Q: What is the target, and where does the binder sit on it?

A: It is an SCP2 domain-containing protein from Hyphomicrobiales. The site spans helices, neighboring strands and loops, and the binder is an antibody Fv. All structures and outcomes here are computed predictions, not measurements from an assay.

Q: Here is the target sequence: MSDKDQLVIPVKAVRDGVNKDPEFAIAARFWNARIRFYSNEADEYFMEIRDGRVVDFQQGSDGYKSSTIYVGGPRETWRDILKPAPARFCNDFFPAAIHRGMRLGGDLSSLYAYYSALQRILAVMRQEINGVKA

And here is the starting Fv: VH: QVQLVQSGAEVKKPGSSVKVSCKASGGTFSNLVISWVRQAPGQGLEYLGYIFPKADFTRYNQKFKGRVTITADKSTSTAYMELSSLRSEDTAVYYCARSDLSPRKPGLFDYWGQGTMVTVSS VL: DVVMTQSPLSLPVTLGQPASISCRSSQSLLPGNVKLSVYWFQQRPGQSPRRLIYKNSNRDSGVPDRFSGSGSGTDFTLKISRVEAEDVGVYYCMQMTFDPATFGQGTKLEIK

Here is the predicted structure of the unmutated complex.
Amino acid sequence: MSDKDQLVIPVKAVRDGVNKDPEFAIAARFWNARIRFYSNEADEYFMEIRDGRVVDFQQGSDGYKSSTIYVGGPRETWRDILKPAPARFCNDFFPAAIHRGMRLGGDLSSLYAYYSALQRILAVMRQEINGVKA
Amino acid sequence: QVQLVQSGAEVKKPGSSVKVSCKASGGTFSNLVISWVRQAPGQGLEYLGYIFPKADFTRYNQKFKGRVTITADKSTSTAYMELSSLRSEDTAVYYCARSDLSPRKPGLFDYWGQGTMVTVSS
Amino acid sequence: DVVMTQSPLSLPVTLGQPASISCRSSQSLLPGNVKLSVYWFQQRPGQSPRRLIYKNSNRDSGVPDRFSGSGSGTDFTLKISRVEAEDVGVYYCMQMTFDPATFGQGTKLEIK
Repeated sequence: MSDKDQLVIPVKAVRDGVNKDPEFAIAARFWNARIRFYSNEADEYFMEIRDGRVVDFQQGSDGYKSSTIYVGGPRETWRDILKPAPARFCNDFFPAAIHRGMRLGGDLSSLYAYYSALQRILAVMRQEINGVKA
Repeated sequence: QVQLVQSGAEVKKPGSSVKVSCKASGGTFSNLVISWVRQAPGQGLEYLGYIFPKADFTRYNQKFKGRVTITADKSTSTAYMELSSLRSEDTAVYYCARSDLSPRKPGLFDYWGQGTMVTVSS
Repeated sequence: DVVMTQSPLSLPVTLGQPASISCRSSQSLLPGNVKLSVYWFQQRPGQSPRRLIYKNSNRDSGVPDRFSGSGSGTDFTLKISRVEAEDVGVYYCMQMTFDPATFGQGTKLEIK
């Protein structure tokens, strides 16, 4: 019951997957960011990127560290974005921000400059959540 | 070498629309965010919105509530801002400003156009 | 909308003396401990704005080192260590951490 209401991101698998993704390595070169992924229903995840590598990815509000970027919105929108075949306007964070209540905030120059890397993080999240588990 | 060149001054009647162009040179247009800012005579700066052509993404200041439309033409490296239902309070210099999204770039609004005076009078 | 409040609005300064311009946000620029990006622009008479400082404290290329930016939380400062005649103009702070981007009212710097 309660588990199906939560946004569940497999943090270890996503961290490992992002760090071995060649497209992320290229797009995230020089990127230093602290990203808070959240839902309006109080799900929270913190990711730290240092020089193009994910050095921390954890669940919760254990964010005594400052964040530079926010990505979040309704839990329903998160579910739709993370489907293996996403709904219309949920293929990417920007269309979801225009149409489905997703918000992107913080250091916008960094977010825009490295948006392709953020897209790779989303792709890896999709893979790991919906993945090819036996 | 970086340059933002805007279209010329315009005189408009209340209730009409104006469309200002901003042609960017000295960089890769698809990597730019083009923002629009206005300044009424003797007043400060007021943000209108922006376009990020690479992500096909626009965002508007809610204060203008559907009166502003921002577009871009990648083939001509030109952004446009259209303001409809003009009022005398819309008399201002309209600036475009760019943010270069290449890695290690120094953030937002690094170069500004020369400005376009829009005068709204009966 | 986040209101950026500049102080003072008028700043007459003796040539060669320091100047300090304050910018305060109406809300925390640190949602979820975000370190905010405040920008400073100079507008000389009859000209377009020119960026001086990006992301709180970083000086743009070609900006003299007598200009410095600092601050965090809701309080930000632009300092000029020794004002020169060419520094005459209006100075604006800006935030774009919260949509929409908002500017301070401007501080007019004059040589007295």

How do they meet?

A: In the model, VH surrounds target F94 and Y112 with mostly hydrophobic side chains, while VL meets the stretches from S66 to Y70 and from G106 to S109. Binder residues are marked VH or VL, and unmarked ones are the target's. Numbering is sequential along each chain.

Q: What does VL S37Y do in the first round?

A: It is predicted to bind far more tightly and becomes the running best. The serine in CDR-L1 has no steady partner, whereas tyrosine lies against target T68, G106 and D107. VL K55 also packs against D107 now, though VL V34 leaves S67. The ring probably fills space that serine cannot reach.

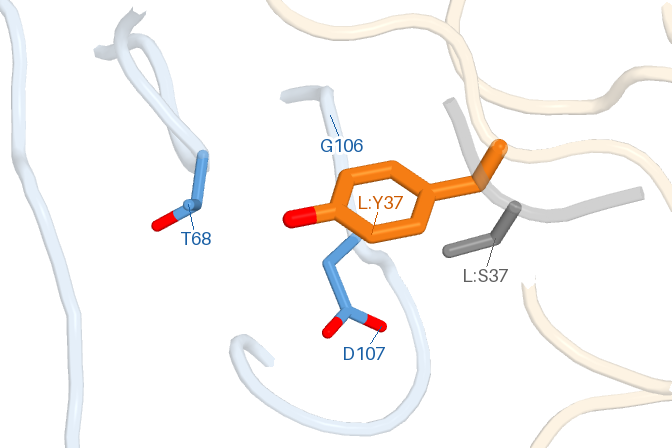
VL S37Y beside target T68, G106 and D107, with the old side chain gray, the new one orange and target residues blue. Dashes in these pictures mark polar contacts in a single prediction; the discussion ignores those that don't recur across predictions.

Q: What about VL L29R together with VL D60A?

A: The pair is expected to help, and both mutations carry forward. Neither position, in CDR-L1 and CDR-L2 respectively, touches the target steadily before or after, so the contacts do not explain the gain.

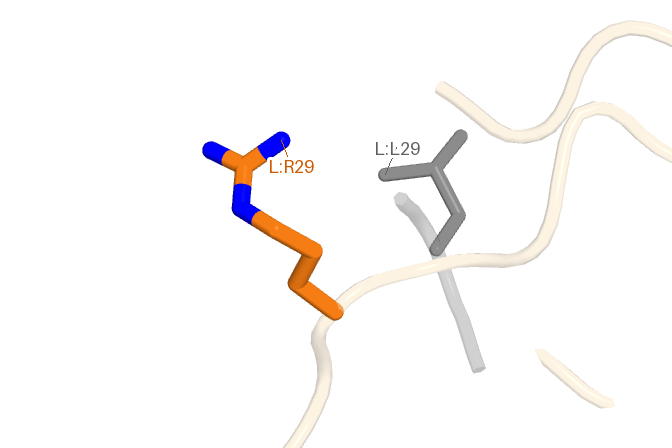
VL L29R, with the old binder laid onto the new pose and no target residue near enough to draw.

Q: How does VH L101Y fare?

A: The modelled interaction gets weaker, so leucine stays. This CDR-H3 leucine rests against target S109, Y112 and A113. Tyrosine makes a backbone hydrogen bond with A113 but packs only against Y112, and VH L108 loses S109. A flat ring seems to fit this helical surface less well than a branched chain.

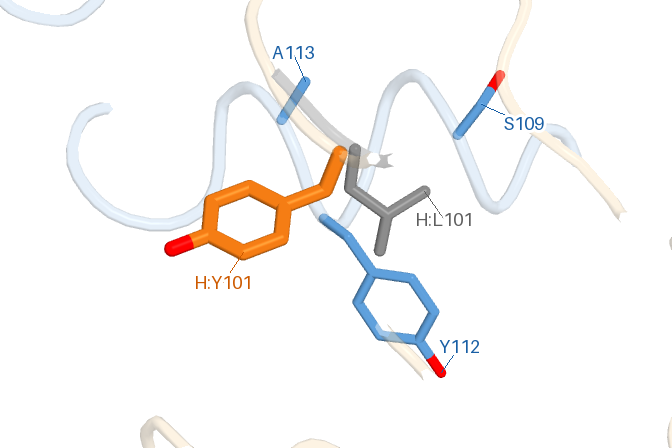
VH L101Y with target S109, Y112 and A113.

Q: And VH L101F with VL M96Q?

A: That combination is computed to be unfavorable, and neither mutation is kept. Phenylalanine trades target A113 for target L108, while VH L108 loses both target L108 and S109. Glutamine in CDR-L3 touches target L108 as methionine does. The ring may again disturb its neighbor, or a polar amide may suit the target leucine poorly; this round cannot separate the two.

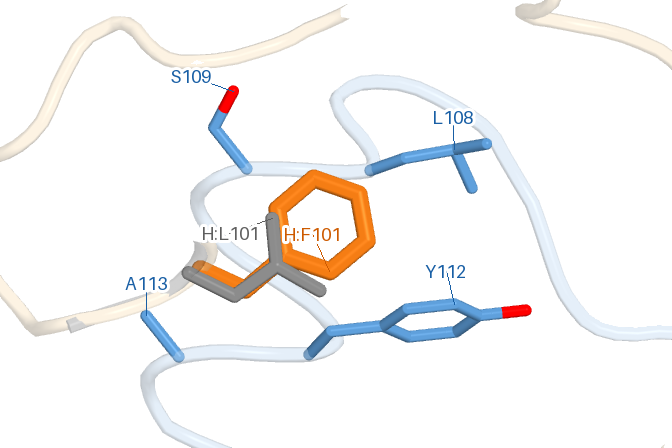
VH L101F with target L108, S109, Y112 and A113.

Q: What happens with VL P31E and VL F98V?

A: This variant is predicted to bind better and takes over as the running best. The CDR-L1 proline has no steady contact by this stage. Glutamate lies along target Y38, Y70 and R103, with a hydrogen bond to Y38 and a salt bridge to R103, and the VL G32 backbone gains bonds to R36 and S67. In CDR-L3, valine gives up most of phenylalanine's contact with Y70. The charge pairing is a plausible benefit, but the credit belongs to the two mutations together.

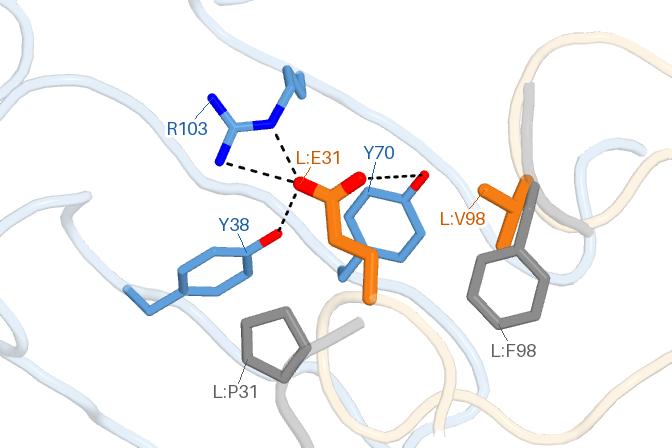
VL P31E and VL F98V with target Y38, Y70 and R103, the old binder laid onto the new pose.

Q: What does VH S102I do?

A: Predicted binding stays about the same, and serine remains. Either residue only grazes target A113 from CDR-H3, so the added hydrophobic bulk apparently finds little to cover. Elsewhere, VH L101 gains A113 and VL Y37 loses T68.

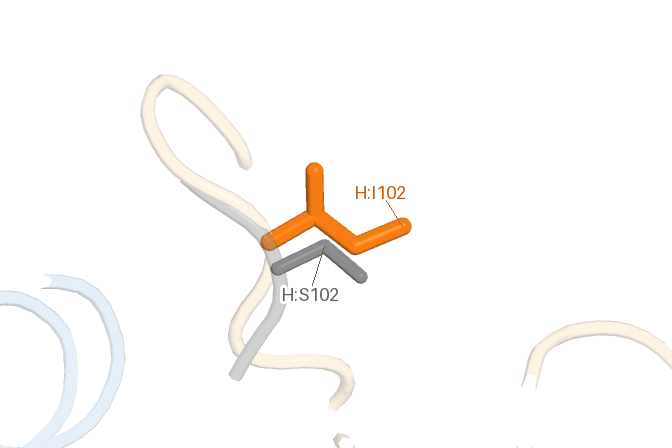
VH S102I, with no target residue near enough to draw.

Q: And VL V34T?

A: It is computed to be about neutral and is not carried forward. Valine in CDR-L1 touches target T68 and Y70. The similarly shaped threonine keeps Y70 and swaps the T68 contact for a hydrogen bond to the S67 backbone, seemingly an even trade.

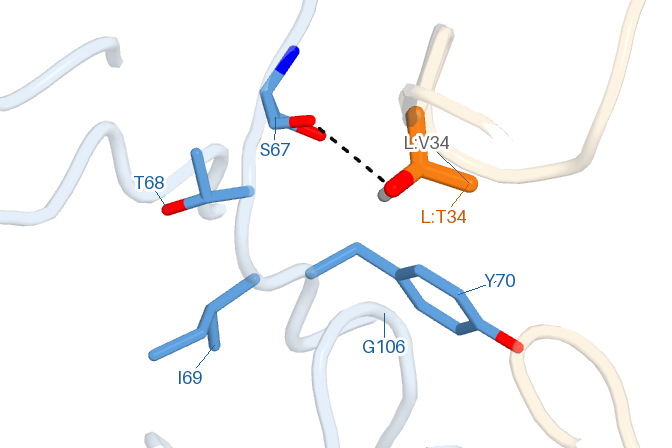
VL V34T with target S67, T68, I69, Y70 and G106.

Q: How about VH F57W with VL Y37F?

A: The modelled interaction is essentially unchanged, so the running best stands. Tryptophan in CDR-H2 covers target F94, A97 and I98 as phenylalanine does and adds a hydrogen bond to Y112, while VH F52 loses F94. VL F37 retains all of tyrosine's partners, which suggests that the ring matters more there than the hydroxyl.

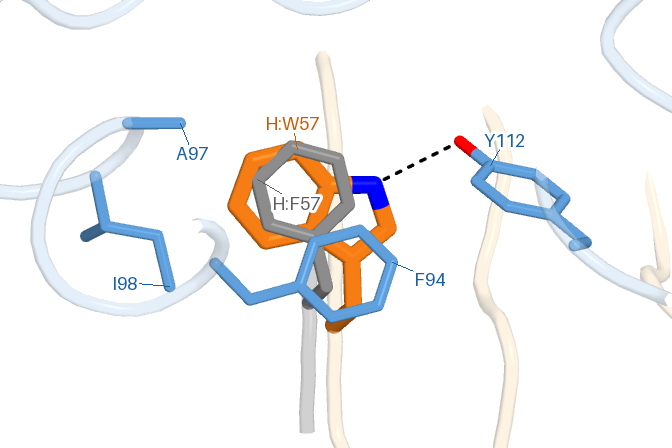
VH F57W with target F94, A97, I98 and Y112.

Q: What comes of VH G107E with VL G32A?

A: Together they are expected to hurt, so both glycines stay. In CDR-H3, glutamate only brushes target S109, like glycine. In CDR-L1, alanine loses the backbone hydrogen bonds to R36 and S67, and VL E31 lets go of Y38. New contacts elsewhere in CDR-H3 apparently do not compensate. Either glycine may permit a useful loop shape, but neither is tested alone here.

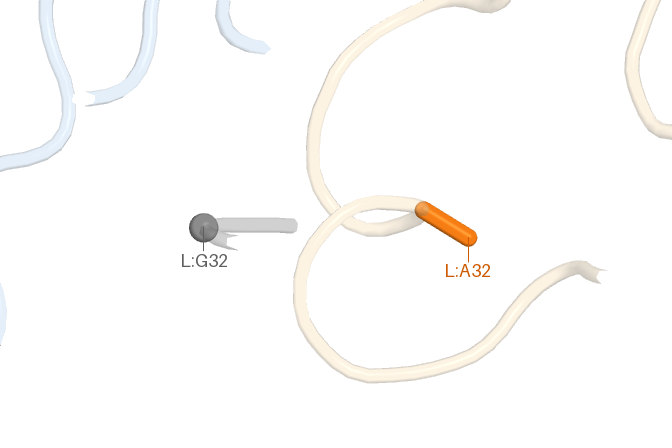
VL G32A, with the old binder laid onto the new pose and no target residue near enough to draw.

Q: What about VL G32H by itself?

A: It is predicted to bind about as well as the running best, which keeps its glycine. Histidine preserves the backbone bonds to target R36 and S67 and leans on Y38 and Y70. That may offset VL E31 losing its hold on Y38 and its packing against R103.

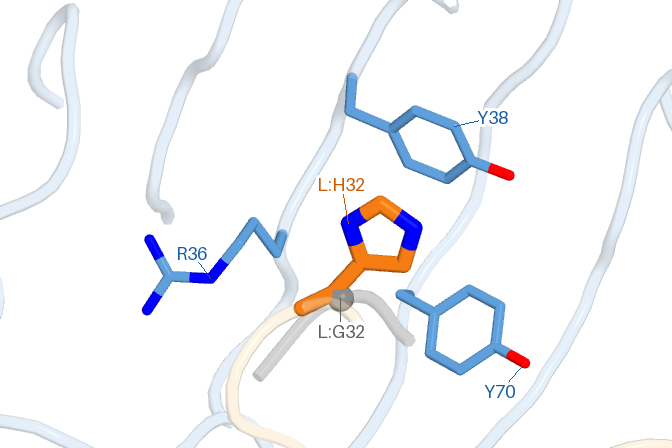
VL G32H with target R36, Y38 and Y70.

Q: And VH R104G with VL Y37S?

A: This pair is predicted to bind more weakly and is dropped. Glycine removes the CDR-H3 arginine's contact with target F30. Serine gives up T68, G106 and D107, and VL K35 loses its backbone bond with S67, although VL V34 finds new partners. The result agrees with the first round's preference for a ring at VL 37, but the arginine's share is unknown.

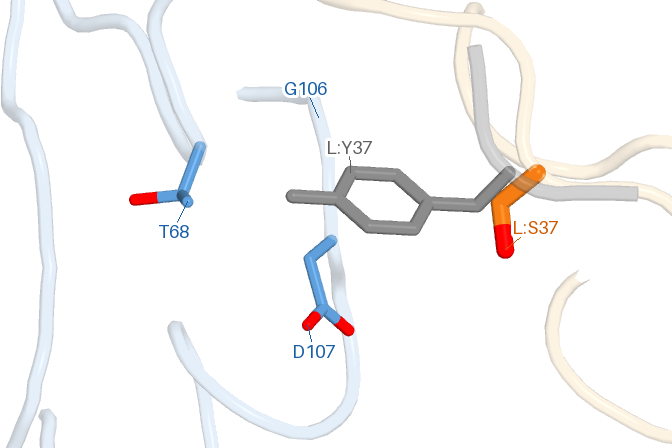
VL Y37S with target T68, G106 and D107.

Q: How does VL G32I compare?

A: It is computed to be unfavorable, and glycine stays. Isoleucine keeps the backbone bond to target R36 and touches Y70, but the bond to S67 goes, and VL E31 loses Y38 and its packing against Y70. Since histidine is tolerated, size alone is an unlikely cause. Branching close to the backbone may suit this loop poorly.

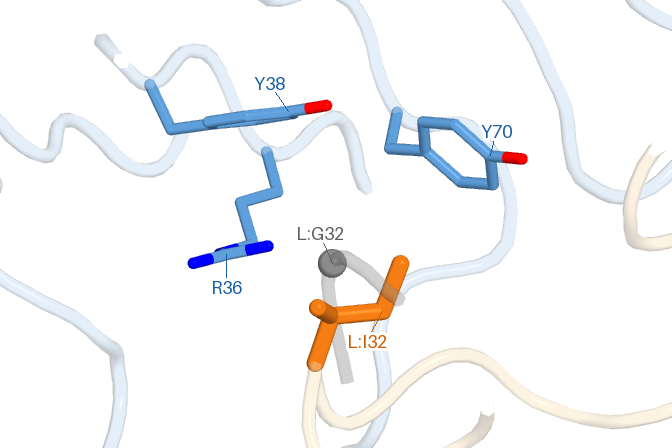
VL G32I with target R36, Y38 and Y70.

Q: What does VH Y50V do?

A: The modelled interaction gets stronger, making this the running best. Tyrosine in CDR-H2 packs against target Y112 and hydrogen bonds to it, while valine hardly reaches it. However, VH F52 and VH A55 now meet Y115, and VH R59 bonds to the L104 backbone, at the cost of some packing by VH F57 and VL E31. The smaller residue may let the rest of its loop settle against the target.

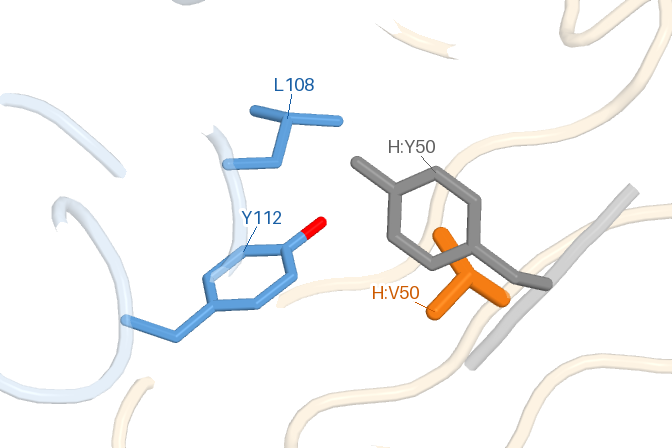
VH Y50V with target L108 and Y112.

Q: And VL E31P?

A: Little change in binding is predicted, and glutamate is retained. Proline keeps target Y70 but loses the R103 salt bridge and the hydrogen bonds to Y38 and R36. The VL G32 backbone picks up R36 and S67, perhaps compensating. The salt bridge thus looks dispensable in this setting.

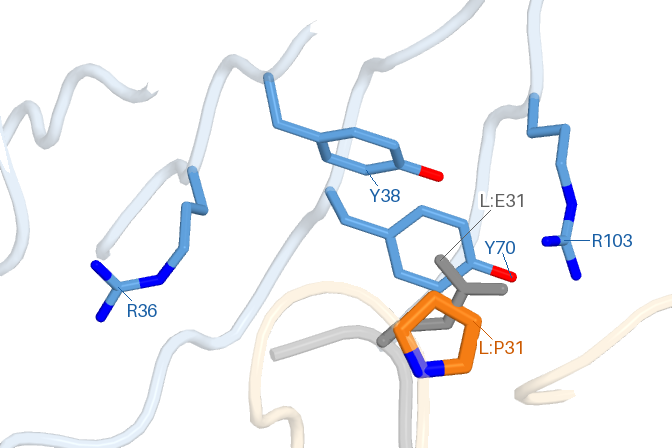
VL E31P with target R36, Y38, Y70 and R103.

Q: What happens with VL K55H?

A: That mutation is expected to hurt and is not kept. Lysine in CDR-L2 forms a salt bridge with target D107 and a hydrogen bond to S109. Histidine, shorter and mostly uncharged, manages only a hydrogen bond to D107, and backbone bonds from VL K35 to S67 and VL T97 to Y70 disappear. Both reach and charge probably matter.

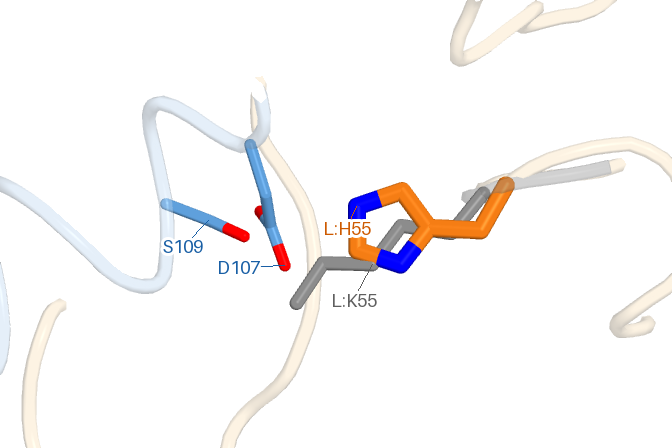
VL K55H with target D107 and S109.

Q: How about VL Y39S?

A: It is predicted to bind far worse, so tyrosine stays. This CDR-L1 tyrosine only skims target S109, and serine has no steady contact. VH R59 also loses its bond to L104, but the contacts hardly explain so large a drop. The ring may support the surrounding loops or the pairing of VH with VL.

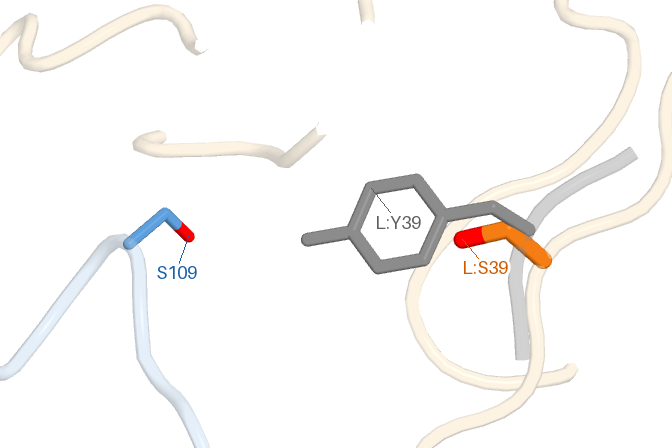
VL Y39S with target S109.

Q: Which variant ranks highest overall?

A: The one combining VH Y50V with VL L29R, P31E, S37Y, D60A and F98V. It is predicted to bind far better than the start, and its interface is modelled with confidence.

Its sequence is: VH: QVQLVQSGAEVKKPGSSVKVSCKASGGTFSNLVISWVRQAPGQGLEYLGVIFPKADFTRYNQKFKGRVTITADKSTSTAYMELSSLRSEDTAVYYCARSDLSPRKPGLFDYWGQGTMVTVSS VL: DVVMTQSPLSLPVTLGQPASISCRSSQSRLEGNVKLYVYWFQQRPGQSPRRLIYKNSNRASGVPDRFSGSGSGTDFTLKISRVEAEDVGVYYCMQMTVDPATFGQGTKLEIK

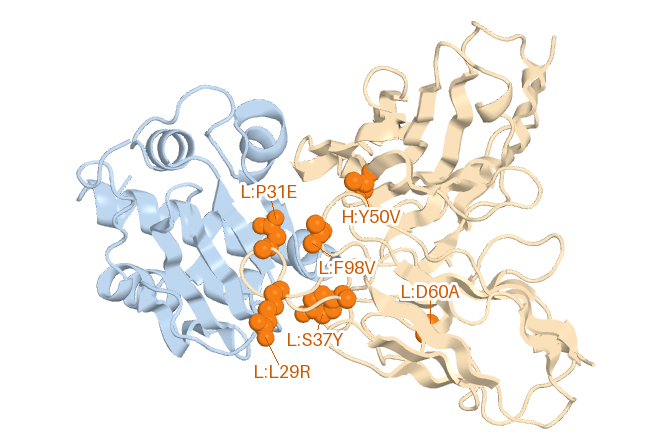
The whole final complex, with the target pale blue, the binder pale orange and side chains that differ from the start as orange spheres.

Q: So what does this target want from a binder?

A: In VL, the predictions favor an aromatic ring at 37 against target T68, G106 and D107, a lysine at 55 to pair with D107, and tyrosine at 39 despite its scant contact. Backbone hydrogen bonds to target S67 and G106 accompany these. VL 31 accepts glutamate or proline, VL 32 glycine or histidine, and VL 34 valine or threonine.

In VH, they favor leucine at 101 against target Y112 and A113, and valine over tyrosine at 50. Aromatic residues at VH 52 and VH 57 cover the patch formed by F94, I98, Y112 and Y115.

They disfavor serine at VL 37 or VL 39, histidine at VL 55, isoleucine at VL 32 and tyrosine at VH 101, where phenylalanine is also suspect.